Researcher: The target is a DUF732 domain-containing protein from Nocardiopsis.

Target sequence: MAHPRALAAMTAVLLALTAGCSAYDEDAHRSDVADVLGVDPDEMDDQTWQELRETADTVCASDERQFSLGATALSDGGDPARALSVRRVHVEHVCPDRLDEYDDVVRGLTY

Starting binder: PTEAEIEAAAERLTRQFDAGEQREADEIRANADKMPPEEVQLRLNALKESAALRGSIRLVLLRKELRNA

A model of the two together, with the target as the first chain:
Amino acid sequence: MAHPRALAAMTAVLLALTAGCSAYDEDAHRSDVADVLGVDPDEMDDQTWQELRETADTVCASDERQFSLGATALSDGGDPARALSVRRVHVEHVCPDRLDEYDDVVRGLTY
Amino acid sequence: PTEAEIEAAAERLTRQFDAGEQREADEIRANADKMPPEEVQLRLNALKESAALRGSIRLVLLRKELRNA
Repeated sequence: MAHPRALAAMTAVLLALTAGCSAYDEDAHRSDVADVLGVDPDEMDDQTWQELRETADTVCASDERQFSLGATALSDGGDPARALSVRRVHVEHVCPDRLDEYDDVVRGLTY
Repeated sequence: PTEAEIEAAAERLTRQFDAGEQREADEIRANADKMPPEEVQLRLNALKESAALRGSIRLVLLRKELRNA
């Protein structure tokens, strides 16, 4: 009886610390991509969003060399600034621990 | 929107995004004998990734144009 409030307080602190870790939020990811593209999130139907969303899995599964070459390929193509920005949003939401690696790669590109 | 308007929008977006993919593919083919086979494969994989990402962007922008037409 004397400890139920203390246990609840410790639980609340632990949950707050755990909630401070980067949990994936698909709605936020979709909204940030939509902002880069200049559309509302609702202007992407769910199937079109899922196709675009799947490219993030390819980006984040890449080894270091593939990660770099993927950005280089976008820099050499049409509309490189927008494509590289979408790729950045993918990294930020799906593999945020690679965001500094991504920014270092993009810093070295000319486009 | 008419079918002609849809085709015109699709053609415009395809030109905007596909020209770079073709240049990249041509460059890889032109230099394939000057690099290790594993490097050729890595560059082809990177092109495949970039084409998928650009293709998906193109679909989003096409649907926006169709809604606004």

Modeller: All structures and binding outcomes here are computed predictions rather than measurements.

Researcher: The first round changes the binder's alanine 46 to valine and isoleucine 57 to asparagine, both in helix 2. What happens?

Modeller: Predicted affinity decreases. Position 46 moves from the target's Leu69 to Ala73 and Leu74 as the binder shifts. Asn57 hydrogen-bonds to target Arg82 but gives up isoleucine's packing against Leu37, Ala83 and Val86. Losing that nonpolar contact may be costly, though either mutation could be responsible.

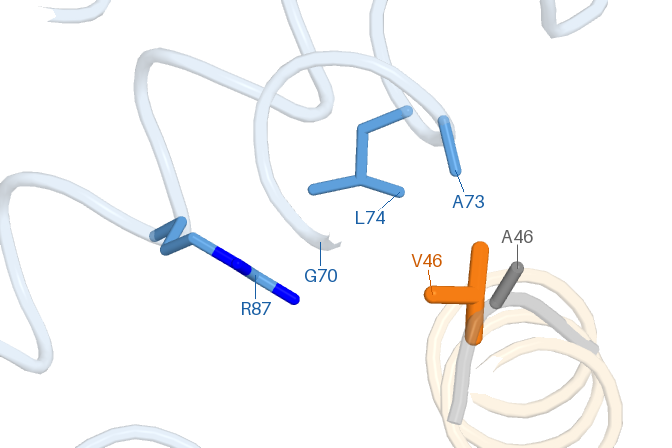
Alanine 46 to valine near target Ala73 and Leu74, with the old binder overlaid on the new pose, the old side chain gray, the new orange and target residues blue. Throughout, dashed lines are the polar contacts of just the one model drawn; the text follows the consensus of the predictions, so the two can differ.

Researcher: What about serine 50 to tryptophan, also in helix 2?

Modeller: The modelled interaction gets weaker. Tryptophan lies against the target's Ala73 and Leu74, just as serine does. Its large ring finds no new partner, which suggests the site has little use for bulk.

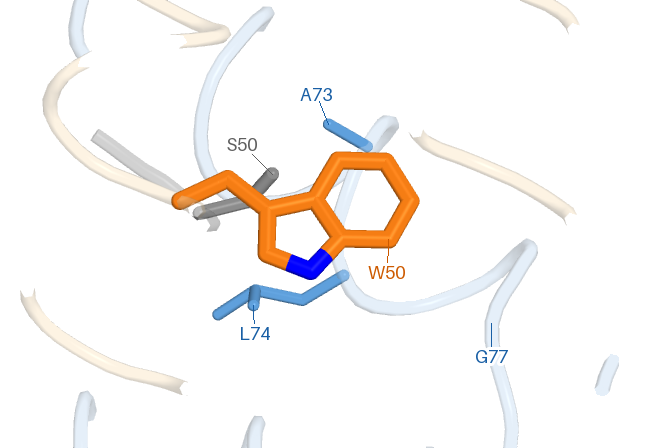
Serine 50 to tryptophan, with target Ala73, Leu74 and Gly77.

Researcher: And nearby, alanine 52 to valine?

Modeller: Predicted binding is essentially unchanged. Both side chains only graze the target's Thr55, so the extra methyl groups seem to add little. The starting design remains the parent sequence.

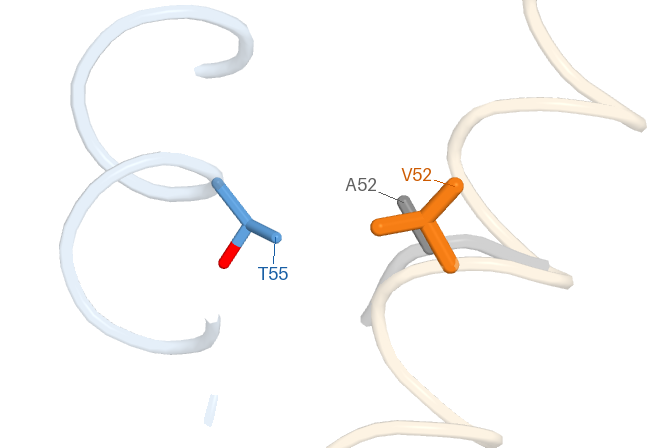
Alanine 52 to valine, with target Thr55.

Researcher: How does glutamate 49 to histidine fare, a turn earlier?

Modeller: Predicted affinity stays about the same. Histidine keeps the contact with target Thr58 but loses the salt bridge to Arg87. That bridge appears dispensable here, perhaps offset by new hydrogen bonds from binder Asp18 and Ser50 to the target's backbone. The parent sequence keeps glutamate.

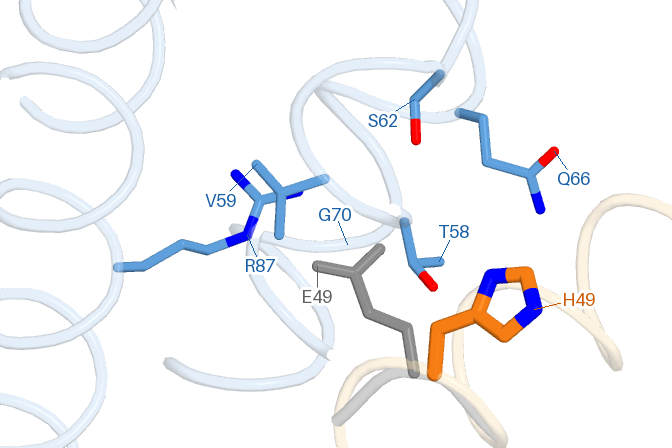
Glutamate 49 to histidine, with target Thr58 and Arg87.

Researcher: Does arginine 43 to leucine, earlier in that helix, matter?

Modeller: The modelled interface holds roughly steady. Leucine removes a positive charge near the target's Arg65 and rests against Leu69. That sounds favorable, but binder Ser50 loses touch with target Leu74, and the gains and losses may cancel. The mutation is not kept.

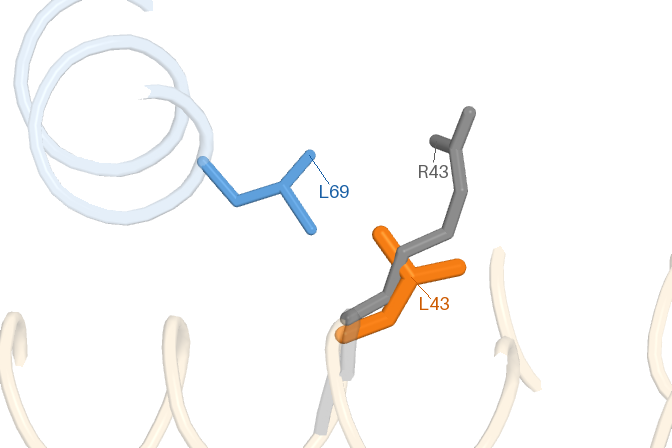
Arginine 43 to leucine, with target Leu69.

Researcher: What does leucine 53 to lysine do, midway along helix 2?

Modeller: Predicted binding is sharply reduced, and no reliable bound arrangement emerges. Leu53 sits among the target's Thr55, Leu74, Ala83 and Arg87. Lysine would presumably bury a charge in this largely nonpolar pocket, beside an already positive arginine.

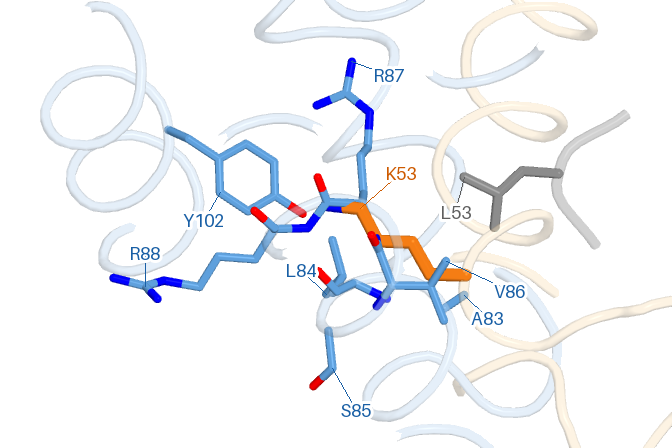
Leucine 53 to lysine, overlaid on the earlier pose, with target Ala83, Val86 and Arg87.

Researcher: And serine 56 to proline, a turn further on?

Modeller: The modelled interface improves, and this becomes the parent sequence. Proline contacts target Leu52, as serine does, while binder Leu61 gains packing against Leu37 and Arg82. Proline often disturbs helices, but here its nonpolar ring may suit Leu52, or a bend may seat the helix better.

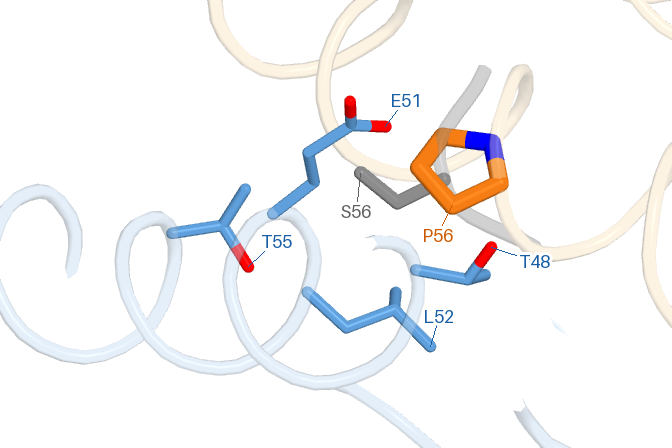
Serine 56 to proline, with target Thr48, Glu51, Leu52 and Thr55.

Researcher: Over in helix 1, what comes of alanine 19 to glutamate?

Modeller: Predicted affinity increases, so Glu19 joins Pro56 in the parent sequence. Neither residue at 19 has a lasting target contact, so any effect is probably indirect. Binder Lys64 gains a salt bridge to target Glu43, Leu53 packs against Arg87, and Arg54 trades hydrogen bonds to the target's backbone for contact with Ala83.

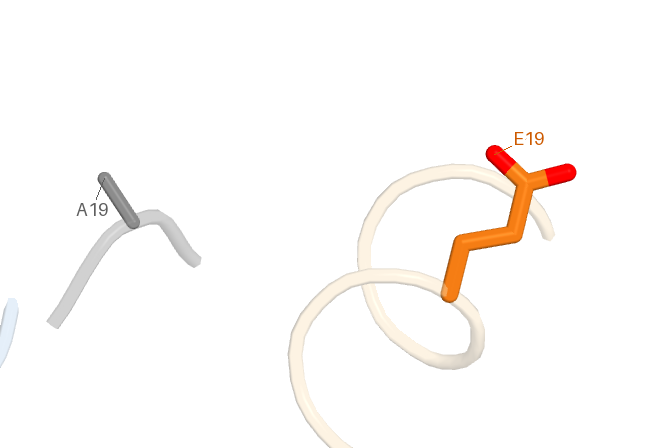
Alanine 19 to glutamate, with the old binder overlaid on the new pose and no target residue close enough to draw.

Researcher: This round pairs proline 56 to leucine with leucine 61 to glutamate, both in helix 2. What is the result?

Modeller: The modelled interaction gets much weaker. Leu56 touches the target's Glu51 as well as Leu52. Glu61 forms a salt bridge with target Arg82, but loses leucine's packing on Leu37 and sits near the negative Asp79. Charge repulsion and loss of the proline are both plausible causes, and this round cannot separate them.

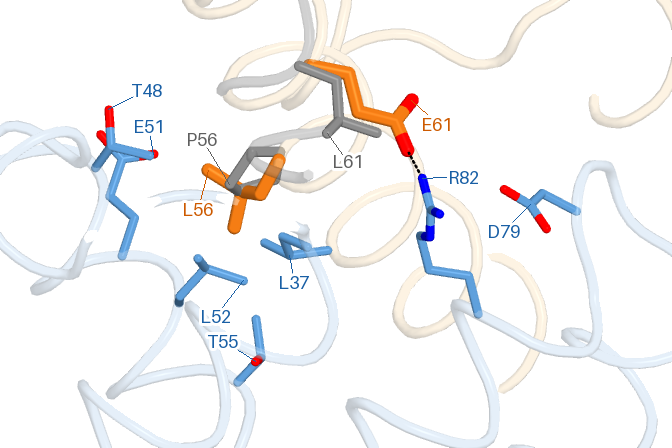
Proline 56 to leucine and leucine 61 to glutamate, with target Leu37, Glu51, Leu52, Asp79 and Arg82.

Researcher: What about glutamate 21 to glutamine, in helix 1?

Modeller: Predicted binding is reduced. Neither side chain holds a contact with the target. Elsewhere, binder Asn45 loses its hydrogen bond to target Gln66 and Leu53 its contact with Arg87, but the contacts don't reveal how removing this charge leads there.

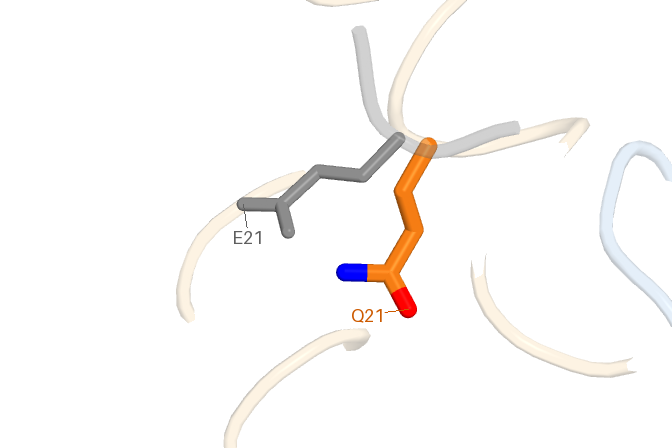
Glutamate 21 to glutamine, with the old binder overlaid on the new pose and no target residue close enough to draw.

Researcher: And arginine 67 to proline, near the end of helix 2?

Modeller: The modelled interface deteriorates markedly. In the parent sequence Arg67 has no persistent target partner, and proline finds none. Binder Leu53, Arg54 and Ile57 all lose some packing, so proline may distort the helix in a way that carries into the interface.

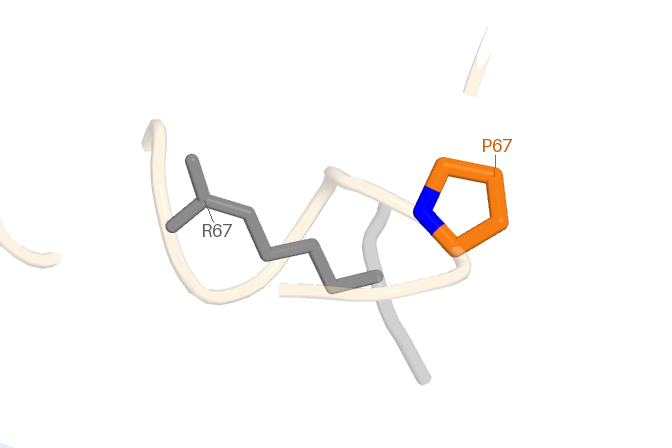
Arginine 67 to proline, with the old binder overlaid on the new pose and no target residue close enough to draw.

Researcher: How about alanine 52 to proline?

Modeller: Predicted affinity decreases steeply, with no dependable placement of the binder. Alanine only brushes target Thr55 and valine is tolerated, so the backbone is the likelier problem. Proline lacks the amide hydrogen a helix uses, and another so near Pro56 may be too disruptive.

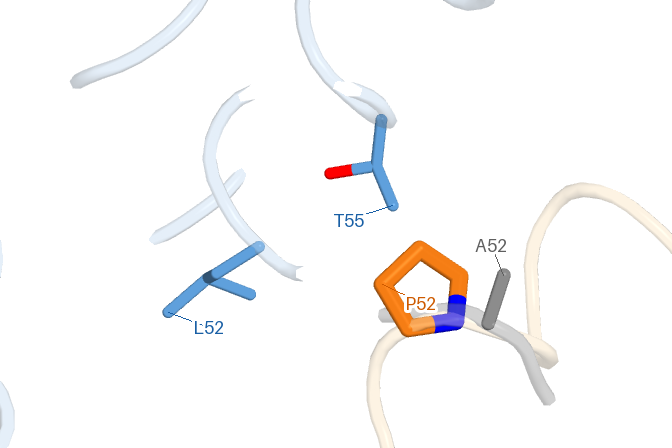
Alanine 52 to proline, overlaid on the earlier pose, with target Leu52 and Thr55.

Researcher: What happens with glutamate 49 to leucine?

Modeller: Predicted binding is greatly reduced. Leucine lies against the target's Thr58, Val59 and Arg87, but cannot form the salt bridge. Since histidine also loses that bridge without penalty, in an earlier parent sequence, the missing feature may be polarity rather than charge.

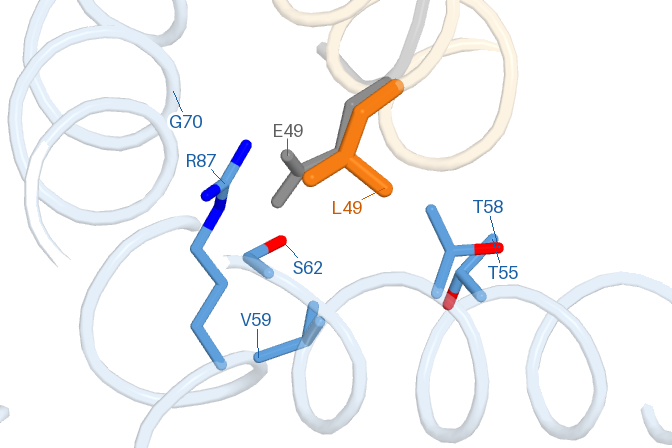
Glutamate 49 to leucine, with target Thr58, Val59 and Arg87.

Researcher: And leucine 53 to methionine?

Modeller: The modelled interaction gets far weaker. Methionine keeps the target's Leu74, Val86 and Arg87 as neighbors, but exchanges Ala83 for Thr55. Together with the lysine result, this suggests the pocket prefers leucine's compact, branched shape to a long, flexible chain, even a nonpolar one.

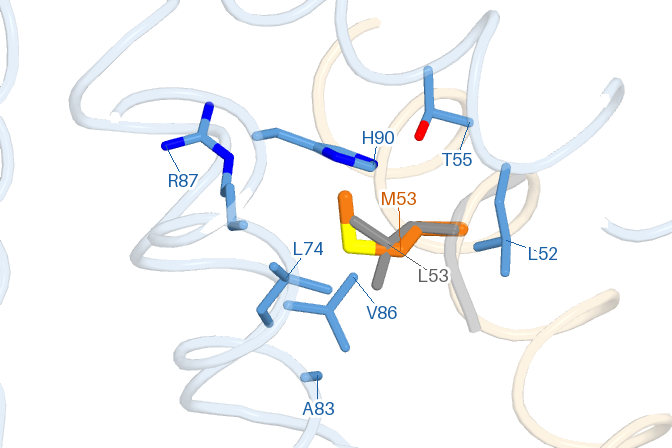
Leucine 53 to methionine, with target Thr55, Leu74, Ala83, Val86 and Arg87.

Researcher: What does glutamate 49 to methionine give?

Modeller: Predicted affinity decreases by a wide margin. Methionine touches target Thr58, Val59 and Gln66, while the salt bridge to Arg87 disappears. As with leucine, added nonpolar contact seems a poor substitute for a polar group here.

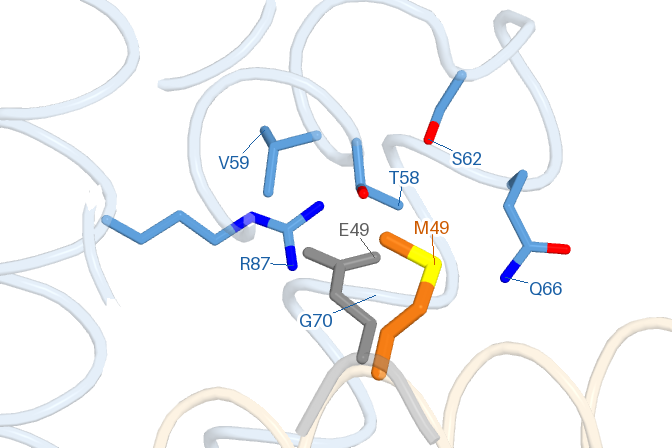
Glutamate 49 to methionine, with target Thr58, Val59, Gln66 and Arg87.

Researcher: What about arginine 12 to glutamate in helix 1, together with glycine 55 to leucine in helix 2?

Modeller: Predicted binding is improved, and both mutations are kept. Neither position has a steady hold on the target before or after, though binder Arg63 gains a salt bridge to target Asp45. Replacing flexible glycine may steady the helix, or the charge reversal may help, but neither can be credited alone.

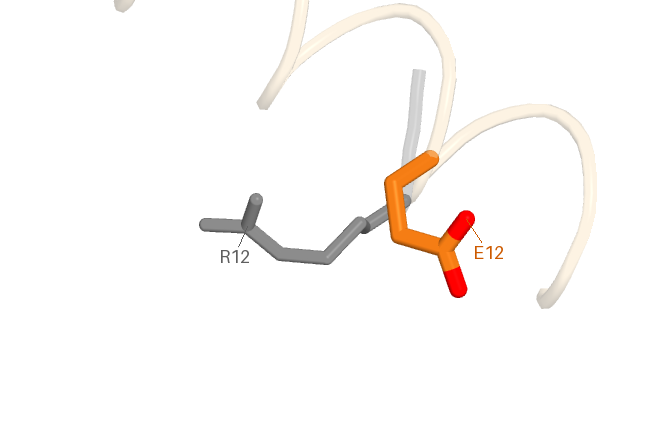
Arginine 12 to glutamate, with no target residue close enough to draw.

Researcher: Which design is best overall?

Modeller: That one, carrying Glu12, Glu19, Leu55 and Pro56. Its interface is confidently modelled, and its predicted binding is far better than the starting design's.

Final binder: PTEAEIEAAAEELTRQFDEGEQREADEIRANADKMPPEEVQLRLNALKESAALRLPIRLVLLRKELRNA

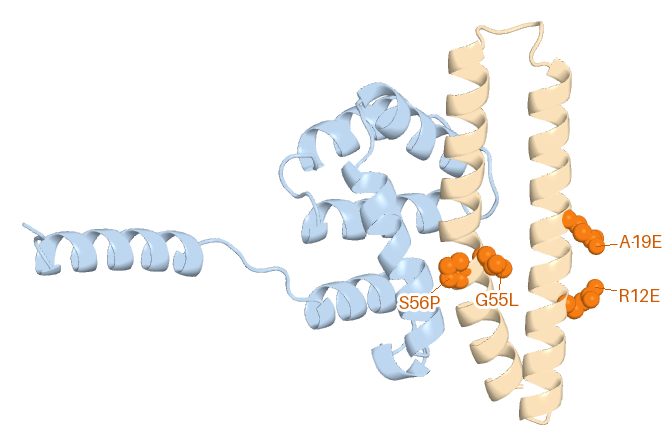
The whole final complex, with the target pale blue, the binder pale orange and the side chains that differ from the start as orange spheres.

Researcher: So what does this target want from a binder?

Modeller: The predictions favor a helix with a nonpolar center. Binder Leu53 fits among target Thr55, Leu74, Ala83 and Arg87, while Pro56, Ile57 and Val60 cover the patch formed by Leu37, Val39, Met44, Leu52 and Val86. Leu61 rests against target Arg82, and Leu42 against Arg65 and Gln66.

Polar contacts flank that center. Binder Glu38, Glu49, Arg63 and Lys64 pair with target Arg65, Arg87, Asp45 and Glu43 respectively, and binder Asn45 hydrogen-bonds to Gln66.

On the binder, the predictions favor leucine at 53, a polar residue at 49, a small one at 50, proline at 56, and glutamate at 19 and 21, away from the interface. They disfavor lysine or methionine at 53, leucine or methionine at 49, tryptophan at 50, and proline at 52 or 67. Polar replacements at 57 and 61 also look risky, though each appears only alongside another mutation.